Mutating a helical minibinder against a RelE/StbE family toxin

An arginine on a helix of the target lay at the centre of this site, with side chains from two binder helices gathered around it. The target was a RelE/StbE family addiction module toxin from Actinomycetes, and the binder was a 92-residue minibinder. All structures and outcomes here were computed predictions of the interface, with no experiment behind them.

Target sequence: MSVRWSIEFSEEVRIWYAGLTPTGKASTDRVLERLALQGNMLRMPHSRPLGDGLHELRFSCENVNRRITYVFDPDRRVVTLTTFRKQRQNERTEVLRARRAQAAHEASRHAEEKNGRRS

Starting binder: ESIFERFLRAFAYSLRRIAARYESEAEARRRMRRARARFMTRSVSEYFRHLRRQGLSRGEARRELRRFYRRMERAMERLMRRALRRVRRRAA

Computed backbone of the complex, before any changes:
Amino acid sequence: MSVRWSIEFSEEVRIWYAGLTPTGKASTDRVLERLALQGNMLRMPHSRPLGDGLHELRFSCENVNRRITYVFDPDRRVVTLTTFRKQRQNERTEVLRARRAQAAHEASRHAEEKNGRRS
Amino acid sequence: ESIFERFLRAFAYSLRRIAARYESEAEARRRMRRARARFMTRSVSEYFRHLRRQGLSRGEARRELRRFYRRMERAMERLMRRALRRVRRRAA
């Protein structure tokens, strides 16, 4: 049987999620469940690879085109990074912001691994 | 008792149970991370609803949530470090 992936919310994604209506939460939960069950097998139109291990989850939420960026970490973890409303010309800026969040996440993970080895 | 205090107390209890049950530091850390995510999600959601009932707009409530989140995150991290040190000392 396939192993379910765990989903970790960044601060940004968690605060955004907390502010959703119940219907918006339900829509988001459905999409995240699909990601948790399919993991790295999830494809367009639901997920797009952005290169260098960065991915974007694509869905409608509260009548807007919503994106959540994420990466795959060790131990079958999906780590979310940023979220944004897709607009006509905001993709380049939002992808750069997500890459900065990705870099910060990876640096934090490497620091945590070094601390674990030293103790 | 505030929302902050209630969830932090419940989290501390959960950490104590994990530390008592798991001798492996790696396994205890994984379980504690899971607990942290669970309590953070619940506390942030409850505090958002509280702020909305107080009359804050969604934007105002989200700004206050950032302060709450960071305060809770720091407190939870401190508790996790203490709990993991206890697990390590017992394994030594």
């Amino acid at each position: 049987m396939s192993v379910r992936w765990s989903i970790e919310f960044s601060e940004e994604v968690r605060i955004w999620y907390a502010g959703l209506t119940p219907t918006g939460k339900a829509s988001t939960d459905r999409v995240l469940e699909r990601l948790a069950l399919q993991g790295n097998m999830l494809r367009m139109p639901h997920s797009r690879p952005l290169g260098d291990g960065l991915h974007e989850l694509r869905f409608s939420c509260e009548n807007v085109n919503r994106r959540i960026t994420y990466v795959f970490d060790p131990d079958r973890r999906v780590v979310t990074l940023t979220t944004f409303r897709k607009q006509r010309q905001n993709e380049r800026t939002e992808v750069l912001r997500a890459r900065r969040a990705q870099a910060a996440h990876e640096a934090s993970r490497h620091a945590e691994e070094k601390n674990g080895r030293r103790s | 008792e505030s929302i902050f205090e209630r969830f932090l107390r419940a989290f501390a209890y959960s950490l104590r149970r994990i530390a008592a049950r798991y001798e492996s530091e790696a396994e205890a850390r994984r379980r504690m991370r899971r607990a942290r995510a669970r309590f953070m999600t619940r506390s942030v959601s409850e505090y958002f609803r509280h702020l909305r009932r107080q009359g804050l707009s969604r934007g105002e409530a989200r700004r206050e949530l950032r302060r709450f989140y960071r305060r809770m995150e720091r407190a939870m991290e401190r508790l996790m470090r203490r709990a993991l040190r206890r697990v390590r000392r017992r394994a030594a």

That arginine was target Arg14, and the binder's second and third helices covered it along with nearby target residues Glu11, Ile15, Ala18 and Gly19. Each design carried a binder mutation and was compared with the parent, meaning the best design up to that point.

The first mutation, p.Phe48Leu, replaced a ring on the binder's second helix that rested on target Ala18 and Gly19. The design underperformed the parent in silico. No reliable bound arrangement emerged, so the leucine's contacts could not be read. Alanine and glycine leave a shallow surface, which a broad ring probably covered better than a smaller, branched side chain.

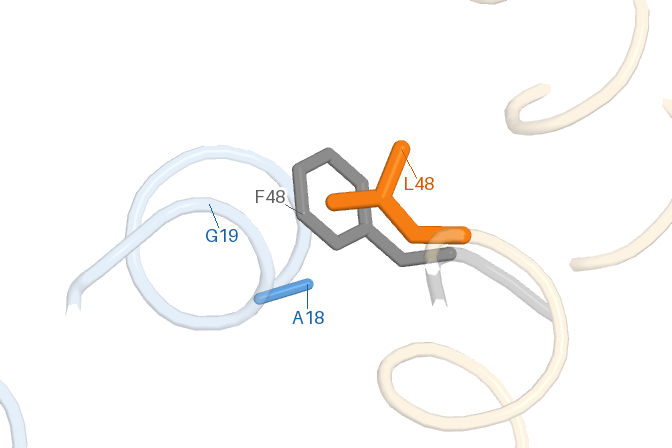
The p.Phe48Leu mutation beside target Ala18 and Gly19, with the old side chain in gray, the new one in orange and target residues in blue. These views use one predicted model apiece and draw its polar contacts as dashes; the text follows the consensus of the predictions, so the two can differ.

On the third helix, p.Arg70Tyr removed an arginine that formed a salt bridge with target Glu11. In silico, the parent outperformed this design, which could not be placed on the target with confidence. The starting interface may have depended on that charge pair, which a neutral tyrosine could not supply.

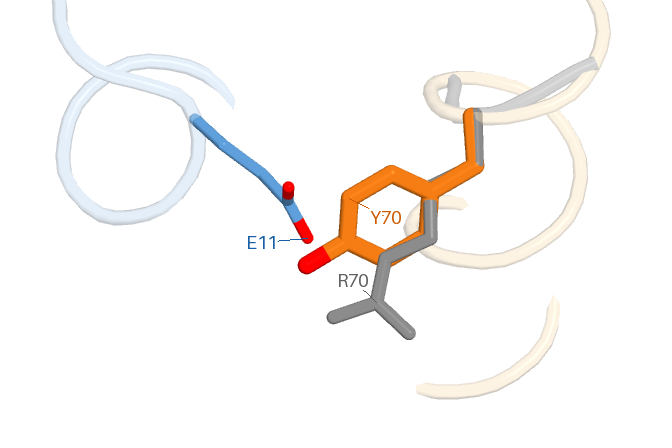
The p.Arg70Tyr variant laid onto the parent's pose, with target Glu11.

Binder Arg62, also on the third helix, lay against target Ile15 before p.Arg62Gln. This design outperformed the starting binder in silico and became the parent. Gln62 kept the packing and added a hydrogen bond to the backbone of Ile15, although a backbone hydrogen bond from binder Ala37 to target Arg14 disappeared. The shorter, neutral amide seemed well placed to reach the target's main chain.

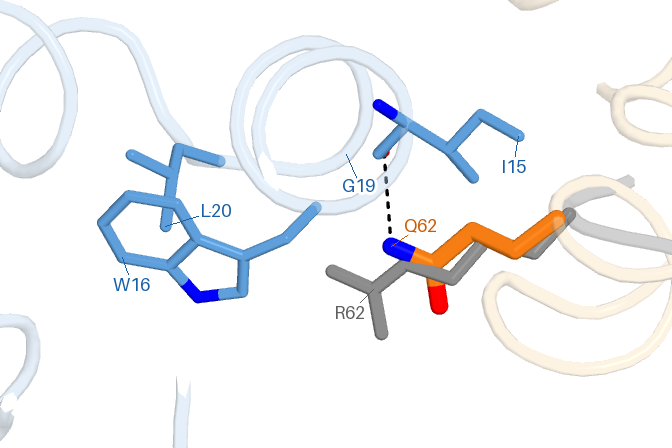
The p.Arg62Gln mutation with target Ile15, Trp16, Gly19 and Leu20.

With p.Leu65Met, another binder side chain touching target Ile15 became longer and unbranched. The result underperformed in silico. Met65 still met Ile15, but neighbouring binder Arg66 no longer did. The more flexible methionine may have disturbed the fit of the side chains around this hydrophobic spot.

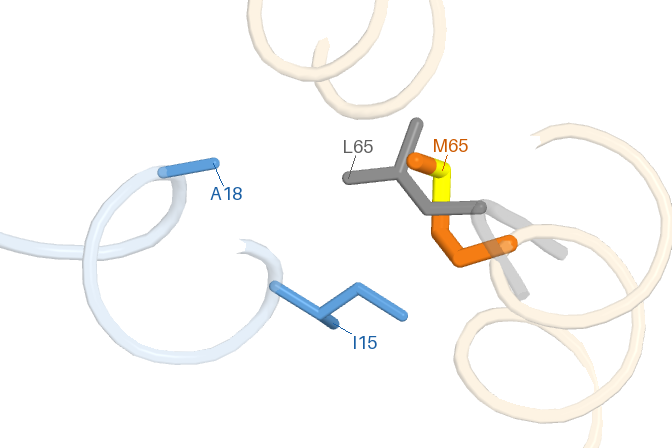
The p.Leu65Met mutation near target Ile15 and Ala18.

The mutation p.Ala37Glu put an acid on the second helix, where alanine only grazed target Arg14. It outperformed the parent in silico by a wide margin and was carried forward. Glu37 formed a salt bridge with Arg14, hydrogen-bonded to the backbone of target Phe9 and lay against target Glu8, while binder Arg33 settled against target Arg77. Engaging both the central arginine and the loop before its helix apparently outweighed the cost of bringing like charges together.

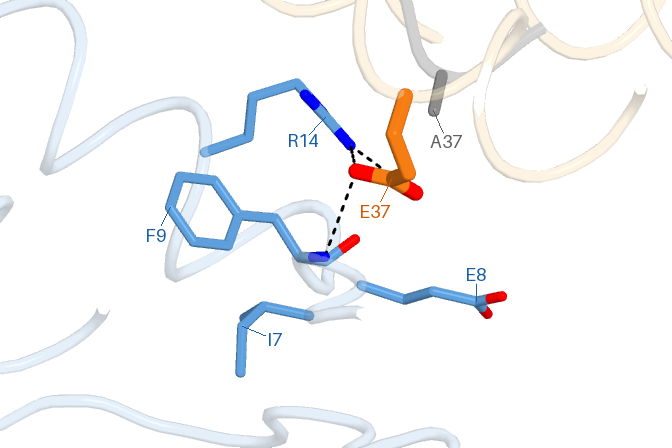
The p.Ala37Glu mutation with target Ile7, Glu8, Phe9 and Arg14.

Further along the second helix, p.Val44Phe enlarged a valine that sat against target Arg14. The design underperformed its parent in silico. Phe44 kept that contact and also reached target Ala18, so the contacts alone did not explain the loss. The ring may have been too bulky for the space between the helices.

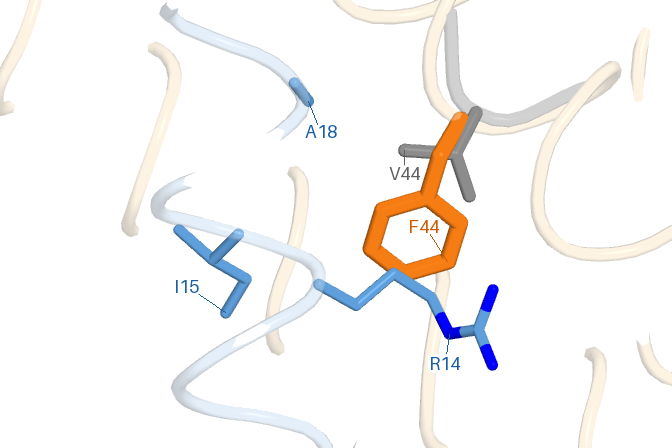
The p.Val44Phe mutation beside target Arg14, Ile15 and Ala18.

In p.Glu37Ser, a small hydroxyl side chain replaced the glutamate that engaged target Glu8, Phe9 and Arg14. The parent outperformed it in silico. Ser37 made only glancing contact with Arg14, and binder Arg33 lost its packing against target Arg77. Serine presumably lacked both the reach and the charge to stand in for glutamate.

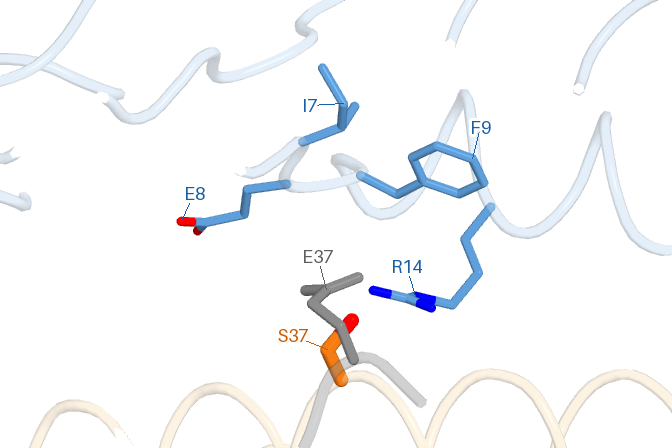
The p.Glu37Ser mutation with target Ile7, Glu8, Phe9 and Arg14.

Near the binder's C terminus, p.Arg88Tyr changed a residue that had touched target Ser119 in the starting model but had no consistent partner in the parent. This design underperformed in silico. Tyr88 found no lasting contact either, leaving the result without an explanation at the interface.

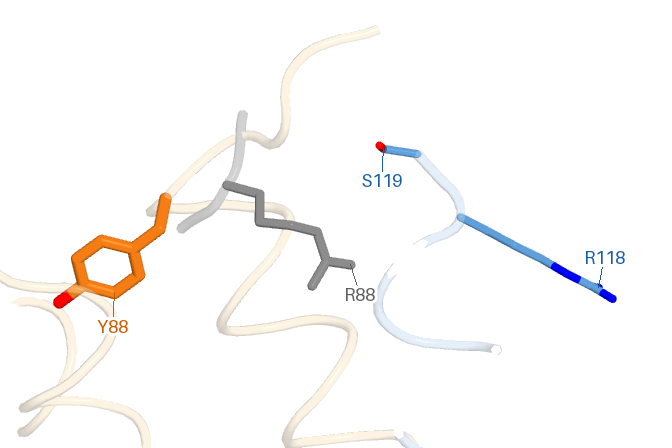
The p.Arg88Tyr mutation with target Arg118 and Ser119.

Binder Thr41, on the second helix, hydrogen-bonded to target Arg14, and p.Thr41Trp exchanged it for an indole. In silico, the design fell far below the parent. Trp41 lost the hydrogen bond and pressed against target Phe9, Arg14 and Tyr17, while binder Arg58 and Arg66 gained contacts with target Gly19 and Glu11, respectively. Despite the added contacts, so large a ring probably crowded the surroundings of Arg14.

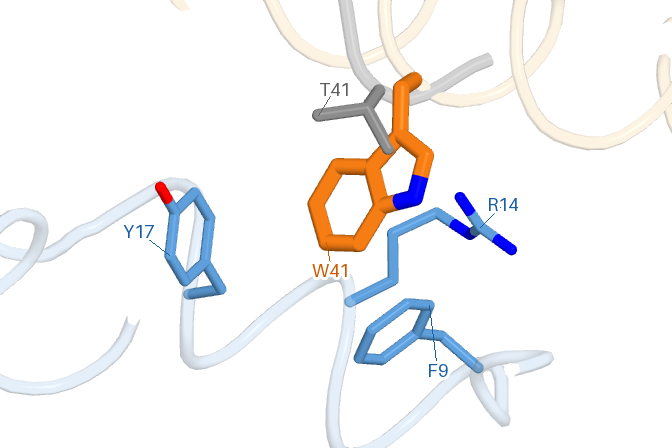
The p.Thr41Trp mutation among target Phe9, Arg14 and Tyr17.

The mutation p.Glu37Asp shortened by one methylene the acid that linked target Arg14 to the Phe9 backbone. It underperformed the parent in silico. Asp37 retained the salt bridge and made a backbone hydrogen bond with Arg14, but the contacts with target Glu8 and Phe9 vanished, as did the packing of binder Arg33 against target Arg77. This suggested that length mattered as well as charge.

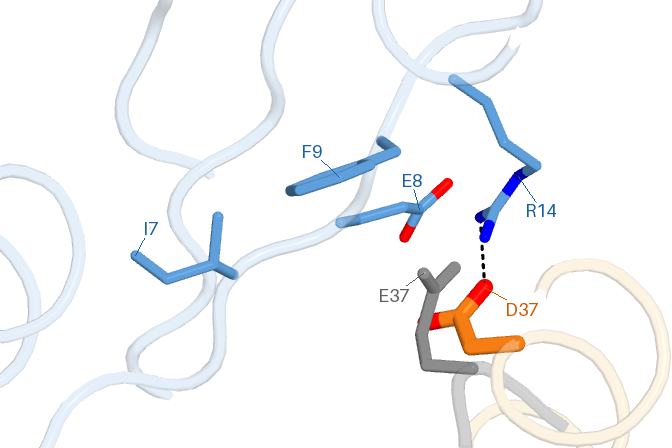
The p.Glu37Asp mutation with target Ile7, Glu8, Phe9 and Arg14.

On the third helix, p.Leu65Val trimmed the leucine that rested on target Ile15. The parent outperformed the valine design in silico. Val65 scarcely reached Ile15, although binder Arg66 picked up a contact with target Glu11. Taken with the methionine result, this pointed to a preference for leucine's particular length and shape.

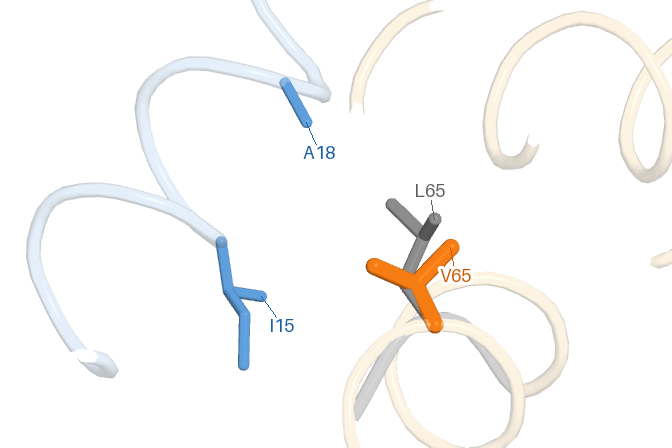
The p.Leu65Val mutation near target Ile15 and Ala18.

With p.Glu37Asn, a neutral amide took the place of the glutamate paired with target Arg14 and bonded to the Phe9 backbone. The design underperformed in silico. Asn37 hydrogen-bonded to Arg14 and to the backbone of target Ile7, and it still touched target Glu8. These neutral bonds were apparently worth less than the salt bridge and Phe9 bond they replaced.

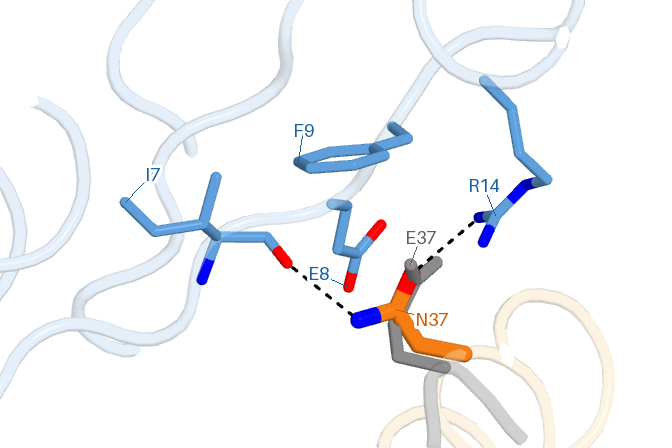
The p.Glu37Asn mutation with target Ile7, Glu8, Phe9 and Arg14.

Binder Tyr69 lay across target Glu11 and Arg14 from the third helix, and p.Tyr69Phe removed its hydroxyl. The design came out about level with the parent in silico, and tyrosine was retained. Phe69 touched the same residues, which suggested that the ring did the work and the hydroxyl added little.

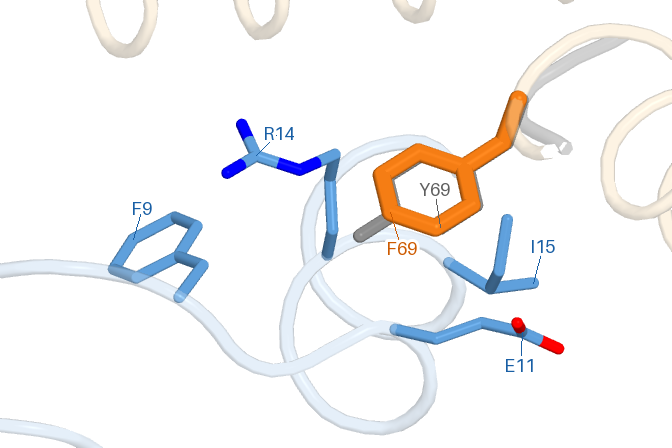
The p.Tyr69Phe mutation beside target Phe9, Glu11, Arg14 and Ile15.

The mutation p.Glu37Trp set a large aromatic side chain where glutamate had contacted target Glu8, Phe9 and Arg14. In silico it underperformed the parent. Trp37 leaned on Phe9 and hydrogen-bonded to the backbone of target Ile7, but no longer engaged Arg14. The new packing probably could not repay the lost charge pair.

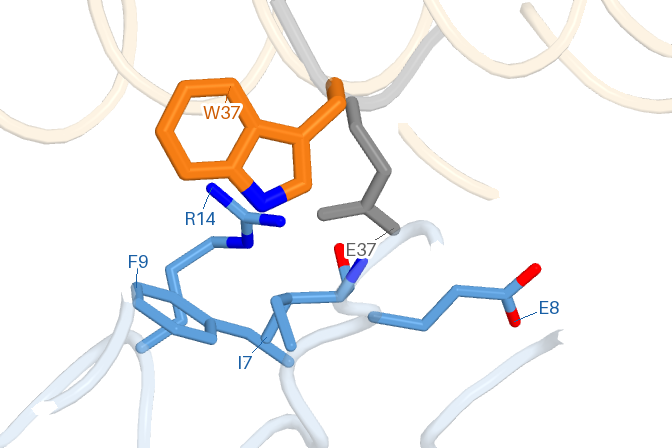
The p.Glu37Trp mutation with target Ile7, Glu8, Phe9 and Arg14.

Next, p.Arg70Tyr recurred on a parent that now carried Gln62 and Glu37, and in which Arg70 both packed and formed a salt bridge with target Glu11. The two designs performed about equally in silico, and the parent stayed. Tyr70 lay against Glu11 and hydrogen-bonded to it. The same mutation had hurt the starting binder, so the contacts acquired since may have made this salt bridge less necessary.

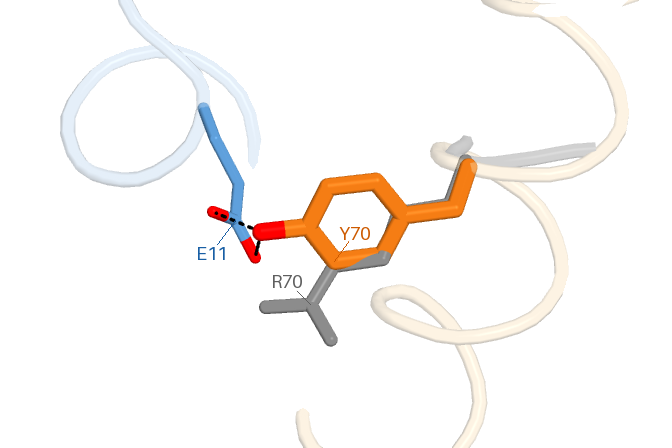
The p.Arg70Tyr mutation beside target Glu11.

In p.Thr41Asn, an amide replaced the binder threonine that hydrogen-bonded to target Arg14. This design outperformed the parent in silico and took its place. Asn41 only brushed target Arg14 and Tyr17, so the contacts did not account for the gain. One possibility, consistent with the tryptophan result, was that a modest polar side chain left Arg14 more room to pair with binder Glu37.

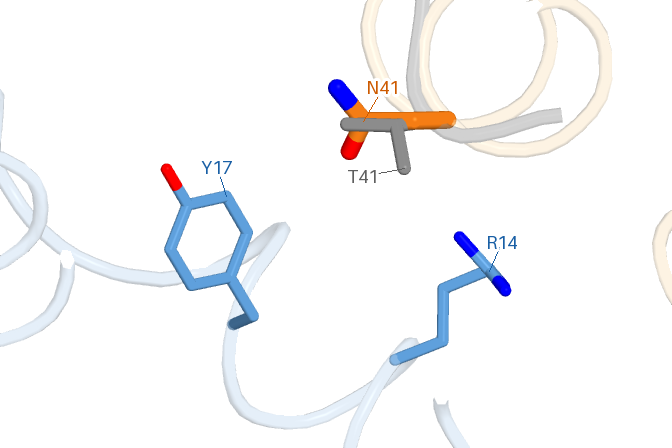
The p.Thr41Asn mutation near target Arg14 and Tyr17.

On this new parent, p.Glu37Phe put a nonpolar ring in place of the glutamate, which still held target Arg14 and the Phe9 backbone. The design underperformed heavily in silico. Phe37 lay along target Ile7, Glu8 and Phe9 without any polar bond. Binder Asn41 gained packing against target Tyr17, but binder Gln62 lost its hydrogen bond to target Ile15. Unlike tryptophan, phenylalanine had no side-chain hydrogen bond to offer, which may explain the larger drop.

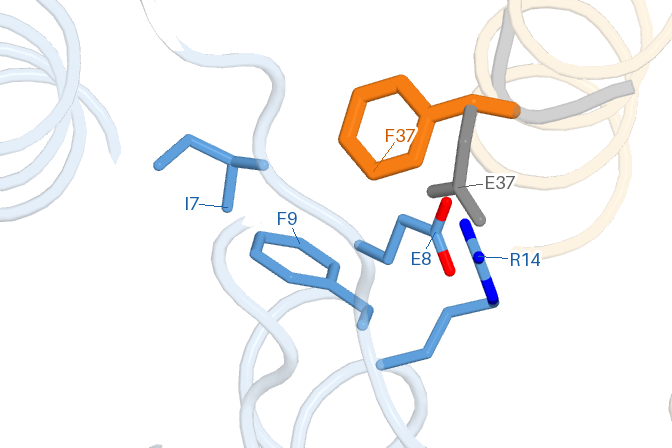
The p.Glu37Phe mutation with target Ile7, Glu8, Phe9 and Arg14.

The mutation p.Glu37Asp was also made alongside binder Asn41, again shortening the side chain that spanned target Glu8, Phe9 and Arg14. The parent outperformed it in silico. Asp37 kept the salt bridge with Arg14 and stayed near the negative charge of Glu8, but lost the Glu8 packing and the Phe9 hydrogen bond. On both parents, aspartate seemed too short to serve the arginine and the loop at once.

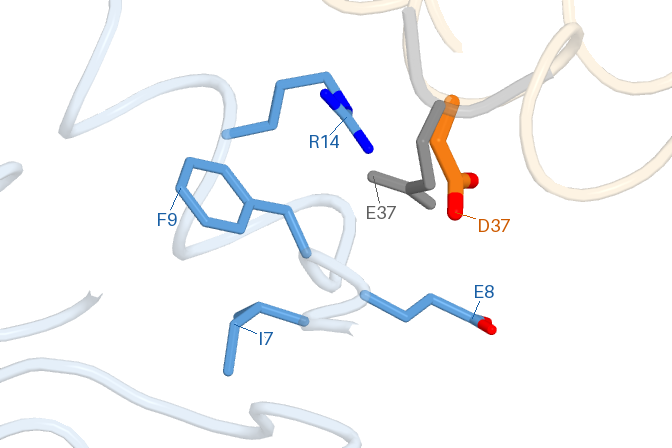
The p.Glu37Asp mutation beside target Ile7, Glu8, Phe9 and Arg14.

The best design overall was p.Ala37Glu + p.Thr41Asn + p.Arg62Gln. It far outperformed the starting binder in silico, and its interface was predicted with confidence.

Final binder: ESIFERFLRAFAYSLRRIAARYESEAEARRRMRRARERFMNRSVSEYFRHLRRQGLSRGEAQRELRRFYRRMERAMERLMRRALRRVRRRAA

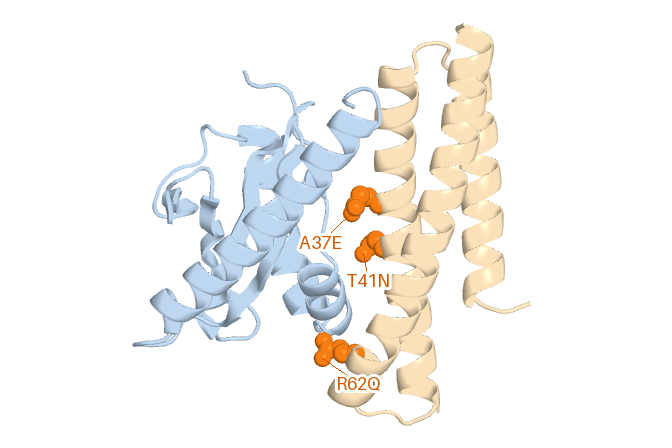
The whole final complex, with the target in pale blue, the binder in pale orange and the side chains that differ from the start as orange spheres.

Above all, the predictions favoured a glutamate at binder position 37, charged to pair with target Arg14 and long enough to reach the backbone of target Phe9. They also favoured glutamine at position 62, bonded to the backbone of target Ile15, and a lightly contacting asparagine at position 41.

Around these, the preferred packing came from binder Val44 against target Arg14, Phe48 over target Ala18 and Gly19, Leu65 against target Ile15, and either tyrosine or phenylalanine at position 69. Arginine at position 70 suited target Glu11, with tyrosine tolerated only on an improved parent. Binder Arg33, Met40, Arg58 and Arg66 also contacted the target in the final model, Arg58 through the target's Gly19 backbone and Glu62, but none was varied.

The predictions disfavoured shorter or uncharged residues at position 37, leucine at 48, methionine or valine at 65 and, for no evident reason, tyrosine at 88. New aromatic rings at positions 37, 41 and 44 were the clearest thing to avoid, since they lowered predicted interface quality even where they touched more of the target.